The target is ribosomal silencing factor RsfS from an unclassified Geomicrobium.

Target sequence: MNDQPLVKLAVQAADSKNAQNIKVLHMNGISVVADYFMITHGSSVKQVHAIASEVKEQAEKNGYETKRMEGYREGRWVLIDLGDVVAHVFHEDDRLYYNLEKLWGEADQIEVGRMLA

Starting nanobody, numbered sequentially along the chain: QVQLQESGGGLVQAGGSLRLSCAASGRTISDYFIGWFRQAPGKEREFVAAIIGNRDNTNYADSVKGRFTISRDNAKNTVYLQMNSLKPEDTAVYYCAAGDYAYFPAAMDYWGQGTQVTVSS

Modelled complex:
Amino acid sequence: MNDQPLVKLAVQAADSKNAQNIKVLHMNGISVVADYFMITHGSSVKQVHAIASEVKEQAEKNGYETKRMEGYREGRWVLIDLGDVVAHVFHEDDRLYYNLEKLWGEADQIEVGRMLA
Amino acid sequence: QVQLQESGGGLVQAGGSLRLSCAASGRTISDYFIGWFRQAPGKEREFVAAIIGNRDNTNYADSVKGRFTISRDNAKNTVYLQMNSLKPEDTAVYYCAAGDYAYFPAAMDYWGQGTQVTVSS
Repeated sequence: MNDQPLVKLAVQAADSKNAQNIKVLHMNGISVVADYFMITHGSSVKQVHAIASEVKEQAEKNGYETKRMEGYREGRWVLIDLGDVVAHVFHEDDRLYYNLEKLWGEADQIEVGRMLA
Repeated sequence: QVQLQESGGGLVQAGGSLRLSCAASGRTISDYFIGWFRQAPGKEREFVAAIIGNRDNTNYADSVKGRFTISRDNAKNTVYLQMNSLKPEDTAVYYCAAGDYAYFPAAMDYWGQGTQVTVSS
């Protein structure tokens, strides 16, 4: 069970914009920049924008600085560095192409359903 | 900062094999996502393969699955791309790259100079 408030906040923000298949990966030392990656997608560039904007906005309202944001204009793969959490918001087509979460396997995934309850 | 130097490119007949090397210096590859990309004339740079620098997890573009293998040797601070069953459409400049976040080109902050691979019929 993840007890990190930033993870829960990012998941809830993404869900509020109907983000699909939200996954959280515990990096466990794989990444030197973040403890967690959140990976999700939208079905359109407009939805990707909405998801990414909400994640960034809710994090900032709760005192978390956005350290880096890439790819927002294109809306195909948006990267949002929130410190301990990095959010990856894909257009659904690009999620399949890059398949970022394949690199960690299911053993490093965290159950997000409890964060939405 | 990590610096990357590719080697091993060249001319090869269709059906042949090459092994590319990406030697890193300045920083250990174990800190990064490492990827191979390629760019044919008049085309955008495309993803080929990726590896986590401190794990053996890999991913491949559909066009190279079963033919190419990415691997790492952290003792030599080097990543390899073994390319088998080469086809003329594999002709491109091959780049290795490293990034902190992911393996798409915009997330890769460090790039090698590229090495040419030419596959003749």

None of these binders was made or tested, and all structures and binding effects are computed predictions.

## Trial 1: Y101S

The Y101S variant of the binder was predicted to lose much of its affinity. In CDR3, Y101 had packed against target V33, R68, L79, D81 and V86 and hydrogen-bonded to D81. Serine left no reliable binding pose, probably because it is too short to fill that site.

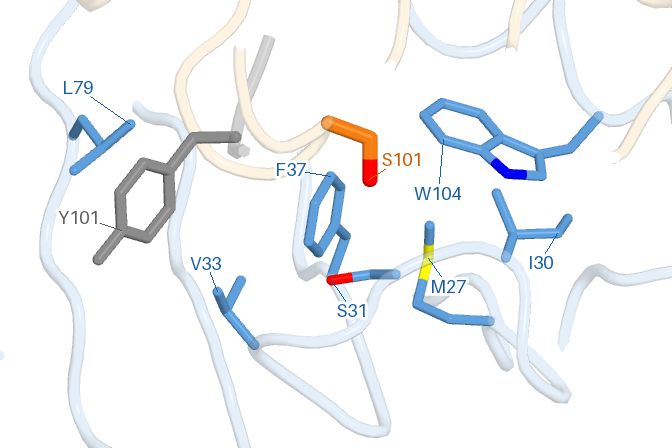
Y101S overlaid on the earlier pose near target V33, F37 and L79, with the old side chain gray, the new one orange and target residues blue. Only one of the repeated predictions is pictured each time, with dashes for its possible hydrogen bonds; the text goes by what most predictions agree on, which may be fewer bonds.

## Trial 2: R55L and F104W

With R55L and F104W, the binder's predicted engagement was severely impaired. R55 in CDR2 had rested on target I30, and F104 in CDR3 on target W77, L79 and Y98. The variant could not be placed with confidence, and neither swap could be blamed alone.

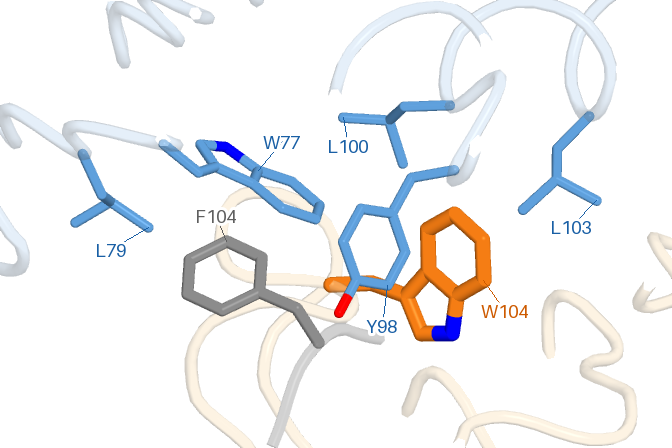
F104W overlaid on the earlier pose beside target W77, L79 and Y98.

## Trial 3: D100R

All told, the D100R variant bound more strongly in the prediction and became the best design so far. The CDR3 aspartate had only grazed target V33, whereas arginine packed against it, plausibly through its longer aliphatic stem. Binder F33 also gained contact with target L100.

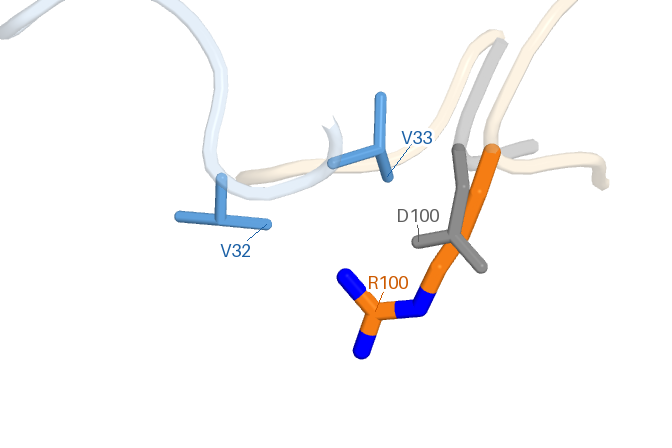
D100R beside target V32 and V33.

## Trial 4: Y103R

Y103R was expected to leave the binder far less able to bind. Y103 in CDR3 had lain against target W77, Y98, L100 and L103, hydrogen-bonding to the backbone of Y98 and L100. Arginine gave no dependable pose, suggesting that a flexible, charged chain suited this hydrophobic patch poorly.

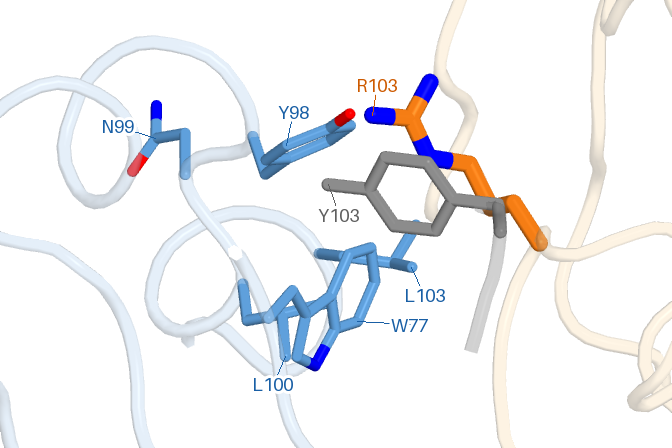
Y103R among target W77, Y98, L100 and L103.

## Trial 5: R100D and Y103L

The modelled interaction of the R100D and Y103L variant was far weaker than that of the best design so far. The restored aspartate still touched target V33, but leucine only brushed target W77 and L103 and made neither backbone hydrogen bond. Binder F47 also lost target Y97 and Y98. Leucine was the likelier culprit, although undoing D100R probably contributed.

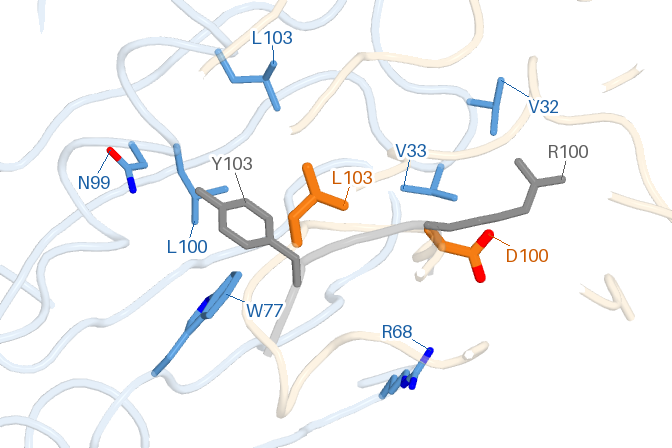
Y103L and R100D with target V33, W77, L100 and L103.

## Trial 6: Y101W

The Y101W variant lost predicted affinity. Tryptophan kept target V33, L79 and V86 and reached S31, A34 and F37, but gave up R68 and the hydrogen bond to D81. Binder R55 and R100 lost packing too. Extra bulk apparently could not replace the fit and hydroxyl of tyrosine.

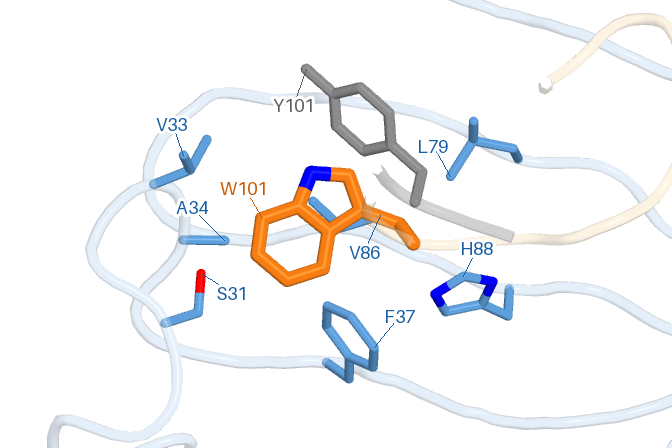
Y101W among target V33, F37, L79 and V86.

## Trial 7: N57K

When the binder took on N57K, its computed engagement was impaired. N57 in CDR2 had packed on target L103 and hydrogen-bonded to its backbone and to target E106. Lysine kept only the packing, forming no salt bridge with E106, so the lost polar links may explain the decline.

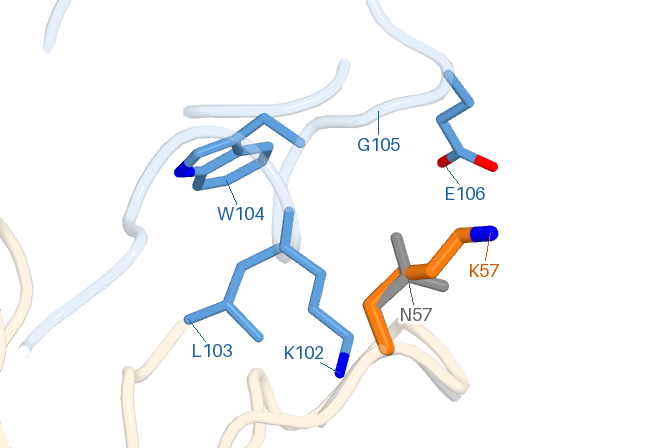
N57K near target L103 and E106.

## Trial 8: Y103W

Overall, the Y103W variant was predicted to bind far more weakly. Tryptophan still touched target L100 and L103, but lost W77, Y98 and both backbone hydrogen bonds. An aromatic ring alone seemed insufficient where tyrosine had supplied both shape and polar contacts.

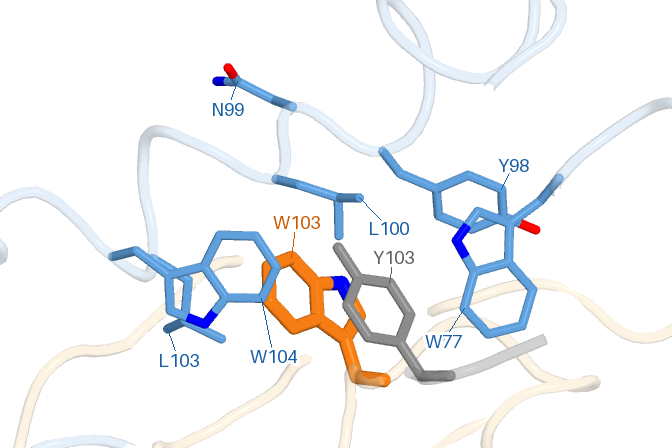
Y103W among target W77, Y98, L100 and L103.

## Trial 9: F33Y

F33Y was thought to leave the binder better able to bind, and it was carried forward with D100R. This CDR1 ring kept its packing on target L100, L103 and W104 and added a hydrogen bond to W104, presumably through the new hydroxyl. Binder F104 also picked up target Y98, and the backbone of binder A107 hydrogen-bonded to target R68.

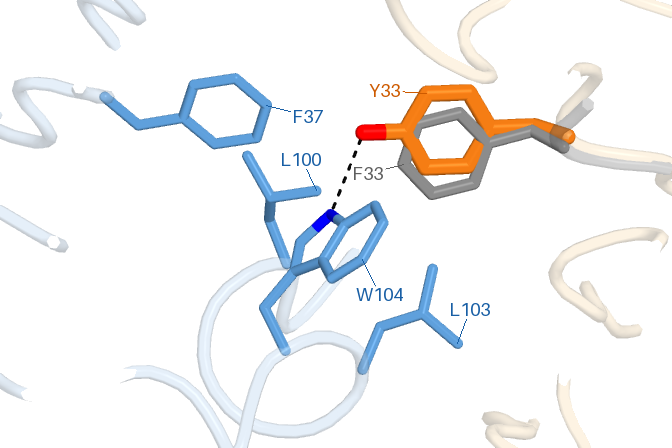
F33Y beside target L100, L103 and W104.

## Trial 10: N57S and F104N

The predicted interaction of the N57S and F104N variant lost strength against the best design so far. Serine scarcely reached target L103 and E106, losing both hydrogen bonds. F104 had covered target E70, G71, W77, L79 and Y98, while asparagine kept only W77, adding a hydrogen bond to its backbone. Either swap could have been responsible.

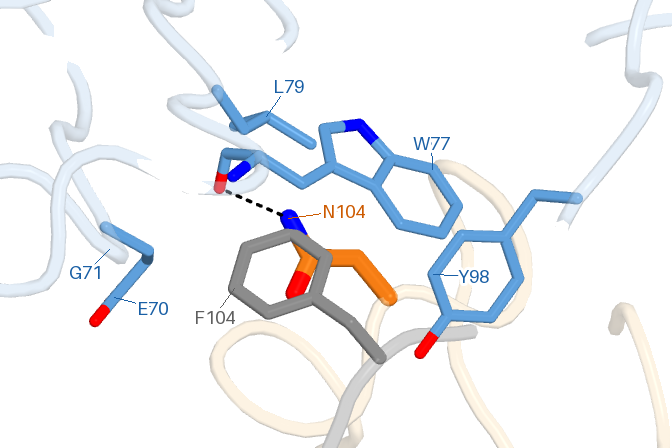
F104N near target E70, W77, L79 and Y98.

## Trial 11: F104S

The F104S variant roughly kept its predicted affinity and was not adopted. Serine retained target W77 and Y98 but let go of E70, G71 and L79, and binder A107 lost its hydrogen bond to target R68. The phenyl ring thus seemed dispensable despite its broad contact.

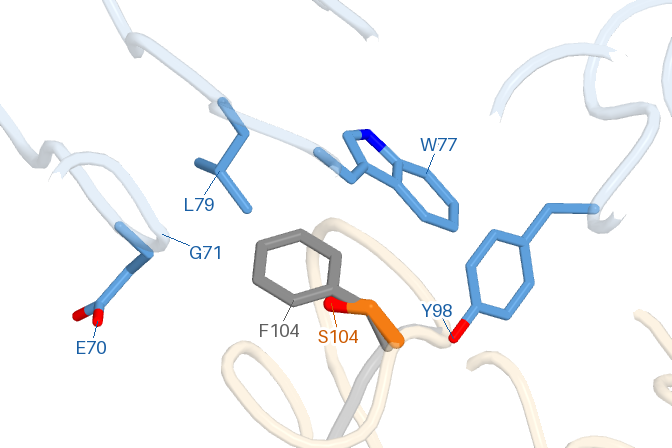
F104S near target E70, W77, L79 and Y98.

## Trial 12: A102N

With A102N, the binder's modelled engagement was greatly impaired. The CDR3 alanine had touched only target W77. Asparagine added target H88, L100 and W104, hydrogen-bonding to H88, but binder Y33, F47 and I52 each lost packing. A larger, polar group in this largely hydrophobic spot may have displaced the surrounding interface.

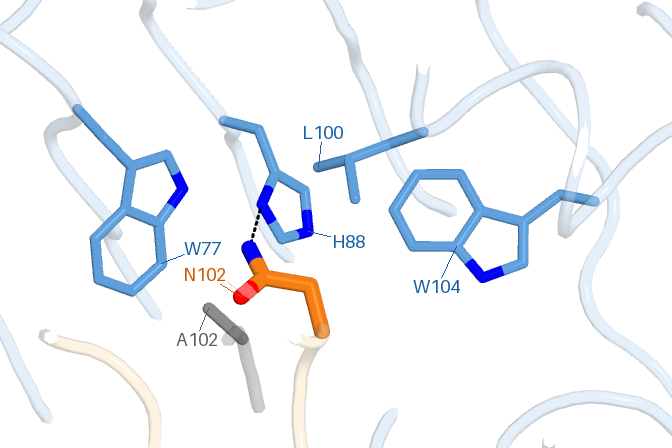
A102N among target W77, H88, L100 and W104.

## Trial 13: N57R

On balance, the N57R variant was computed to bind about as well as the best design so far, which stayed unchanged. Arginine packed on target L103 and G105 and traded the asparagine's hydrogen bonds for a salt bridge with target E106. Keeping a link to E106 may be why it fared better than lysine.

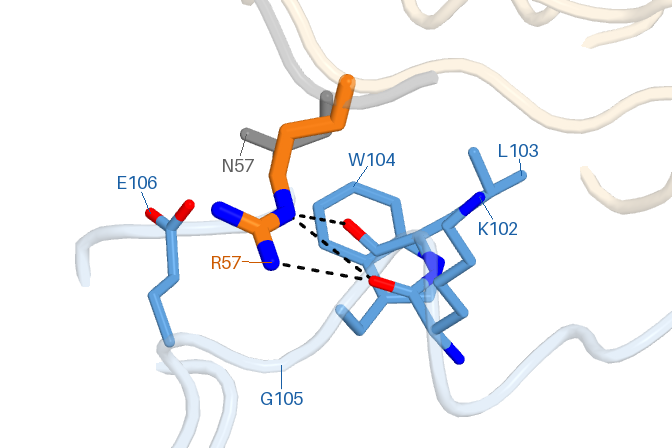
N57R near target L103, G105 and E106.

## Trial 14: N57G and A107L

N57G and A107L together were expected to leave the binder far less able to bind. Glycine lost both hydrogen bonds and nearly all contact with target L103, and binder R55 lost a salt bridge to target E106. In CDR3, L107 exchanged the backbone bond to target R68 for packing on E70, W77 and L79. The loosened CDR2 was a plausible cause, but the swaps were not separated.

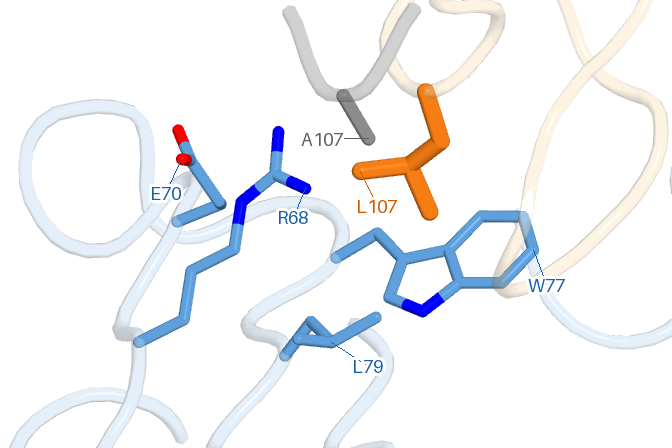
A107L near target R68, E70, W77 and L79.

## Trial 15: Y101S and D109N

The interaction predicted for the Y101S and D109N variant fell far below that of the best design so far. No credible pose emerged. D109N removed the CDR3 charge that had paired with target R68, but Y101S had already been very damaging alone, so the cost of D109N remained unknown.

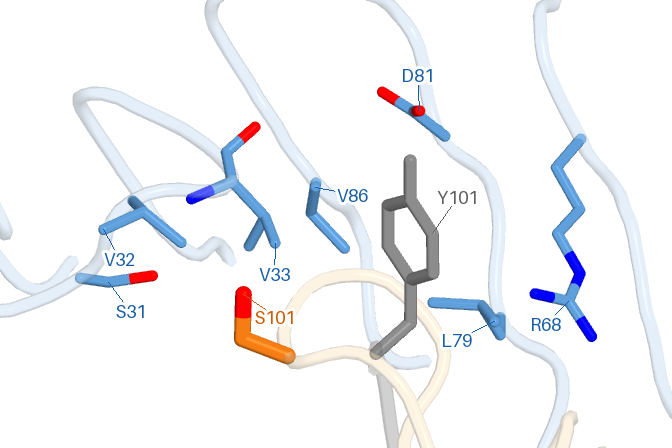
Y101S overlaid on the earlier pose near target V33, R68, L79 and D81.

## Trial 16: F104R

The F104R variant suffered a large loss of predicted affinity. Of the ring's target partners, arginine kept only W77, hydrogen-bonding to its backbone, and binder A107 lost its bond to target R68. Since serine had been tolerated, the trouble probably lay in arginine's length or charge rather than the missing ring.

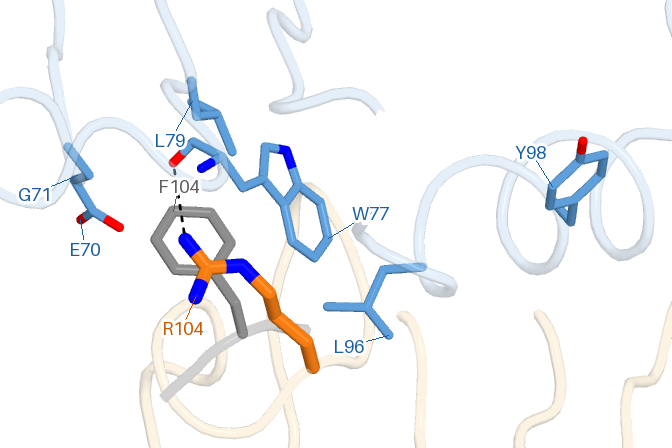
F104R near target E70, W77, L79 and Y98.

## Trial 17: Y103D

Once the binder took on Y103D, its predicted engagement dropped sharply, and its pose became uncertain. A short, charged aspartate presumably could neither cover target W77, Y98, L100 and L103 nor reach the backbone groups that tyrosine had bonded to.

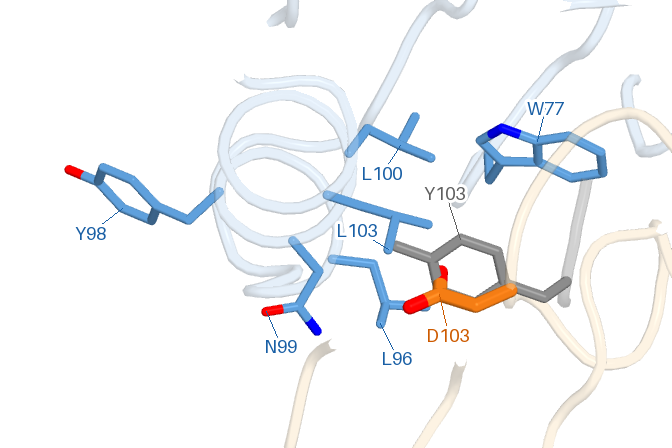
Y103D among target W77, Y98, L100 and L103.

## Trial 18: F104S and A107L

All told, the F104S and A107L variant was predicted to bind more strongly, and both swaps were kept. S104 held target W77 and Y98, while L107 gave up the backbone bond to target R68 and packed on E70 and W77. Because F104S alone had been about neutral, leucine appeared to supply the gain, perhaps using space the ring had vacated. It was never tried alone.

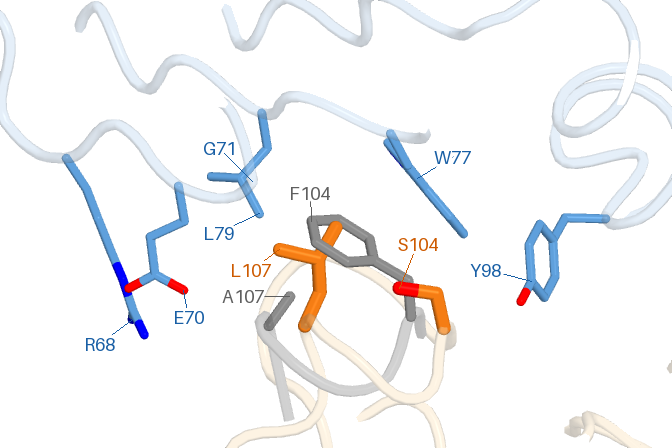
F104S and A107L near target R68, E70, W77 and Y98.

## What the target wants

The best design overall carried F33Y, D100R, F104S and A107L. It was predicted to bind far better than the starting nanobody, with a confidently modelled interface.

Final sequence: QVQLQESGGGLVQAGGSLRLSCAASGRTISDYYIGWFRQAPGKEREFVAAIIGNRDNTNYADSVKGRFTISRDNAKNTVYLQMNSLKPEDTAVYYCAAGRYAYSPALMDYWGQGTQVTVSS

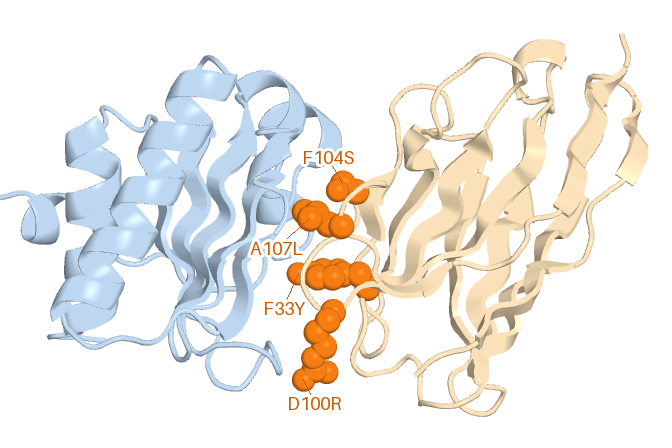
The final complex, with the target pale blue, the binder pale orange and the changed side chains as orange spheres.

The predictions favored two CDR3 tyrosines as anchors, each combining packing with hydrogen bonds: Y101 beside target V33, L79 and D81, and Y103 against target W77, Y98, L100 and L103. Every replacement tried fared worse, even tryptophan. Between them, binder position 102 preferred a small alanine to asparagine.

Around this core, the predictions favored binder Y33 for its hydrogen bond to target W104, R100 against target V33, and asparagine or arginine at position 57 to reach target E106. A small S104 paired with a hydrophobic L107 suited the surface around target W77. Binder F47, I52, N59 and the salt bridge from D109 to target R68 also contributed contacts, but were never probed individually.

The predictions argued against charge at binder position 103, arginine at 104, lysine at 57, and added contacts that came at the expense of neighboring ones.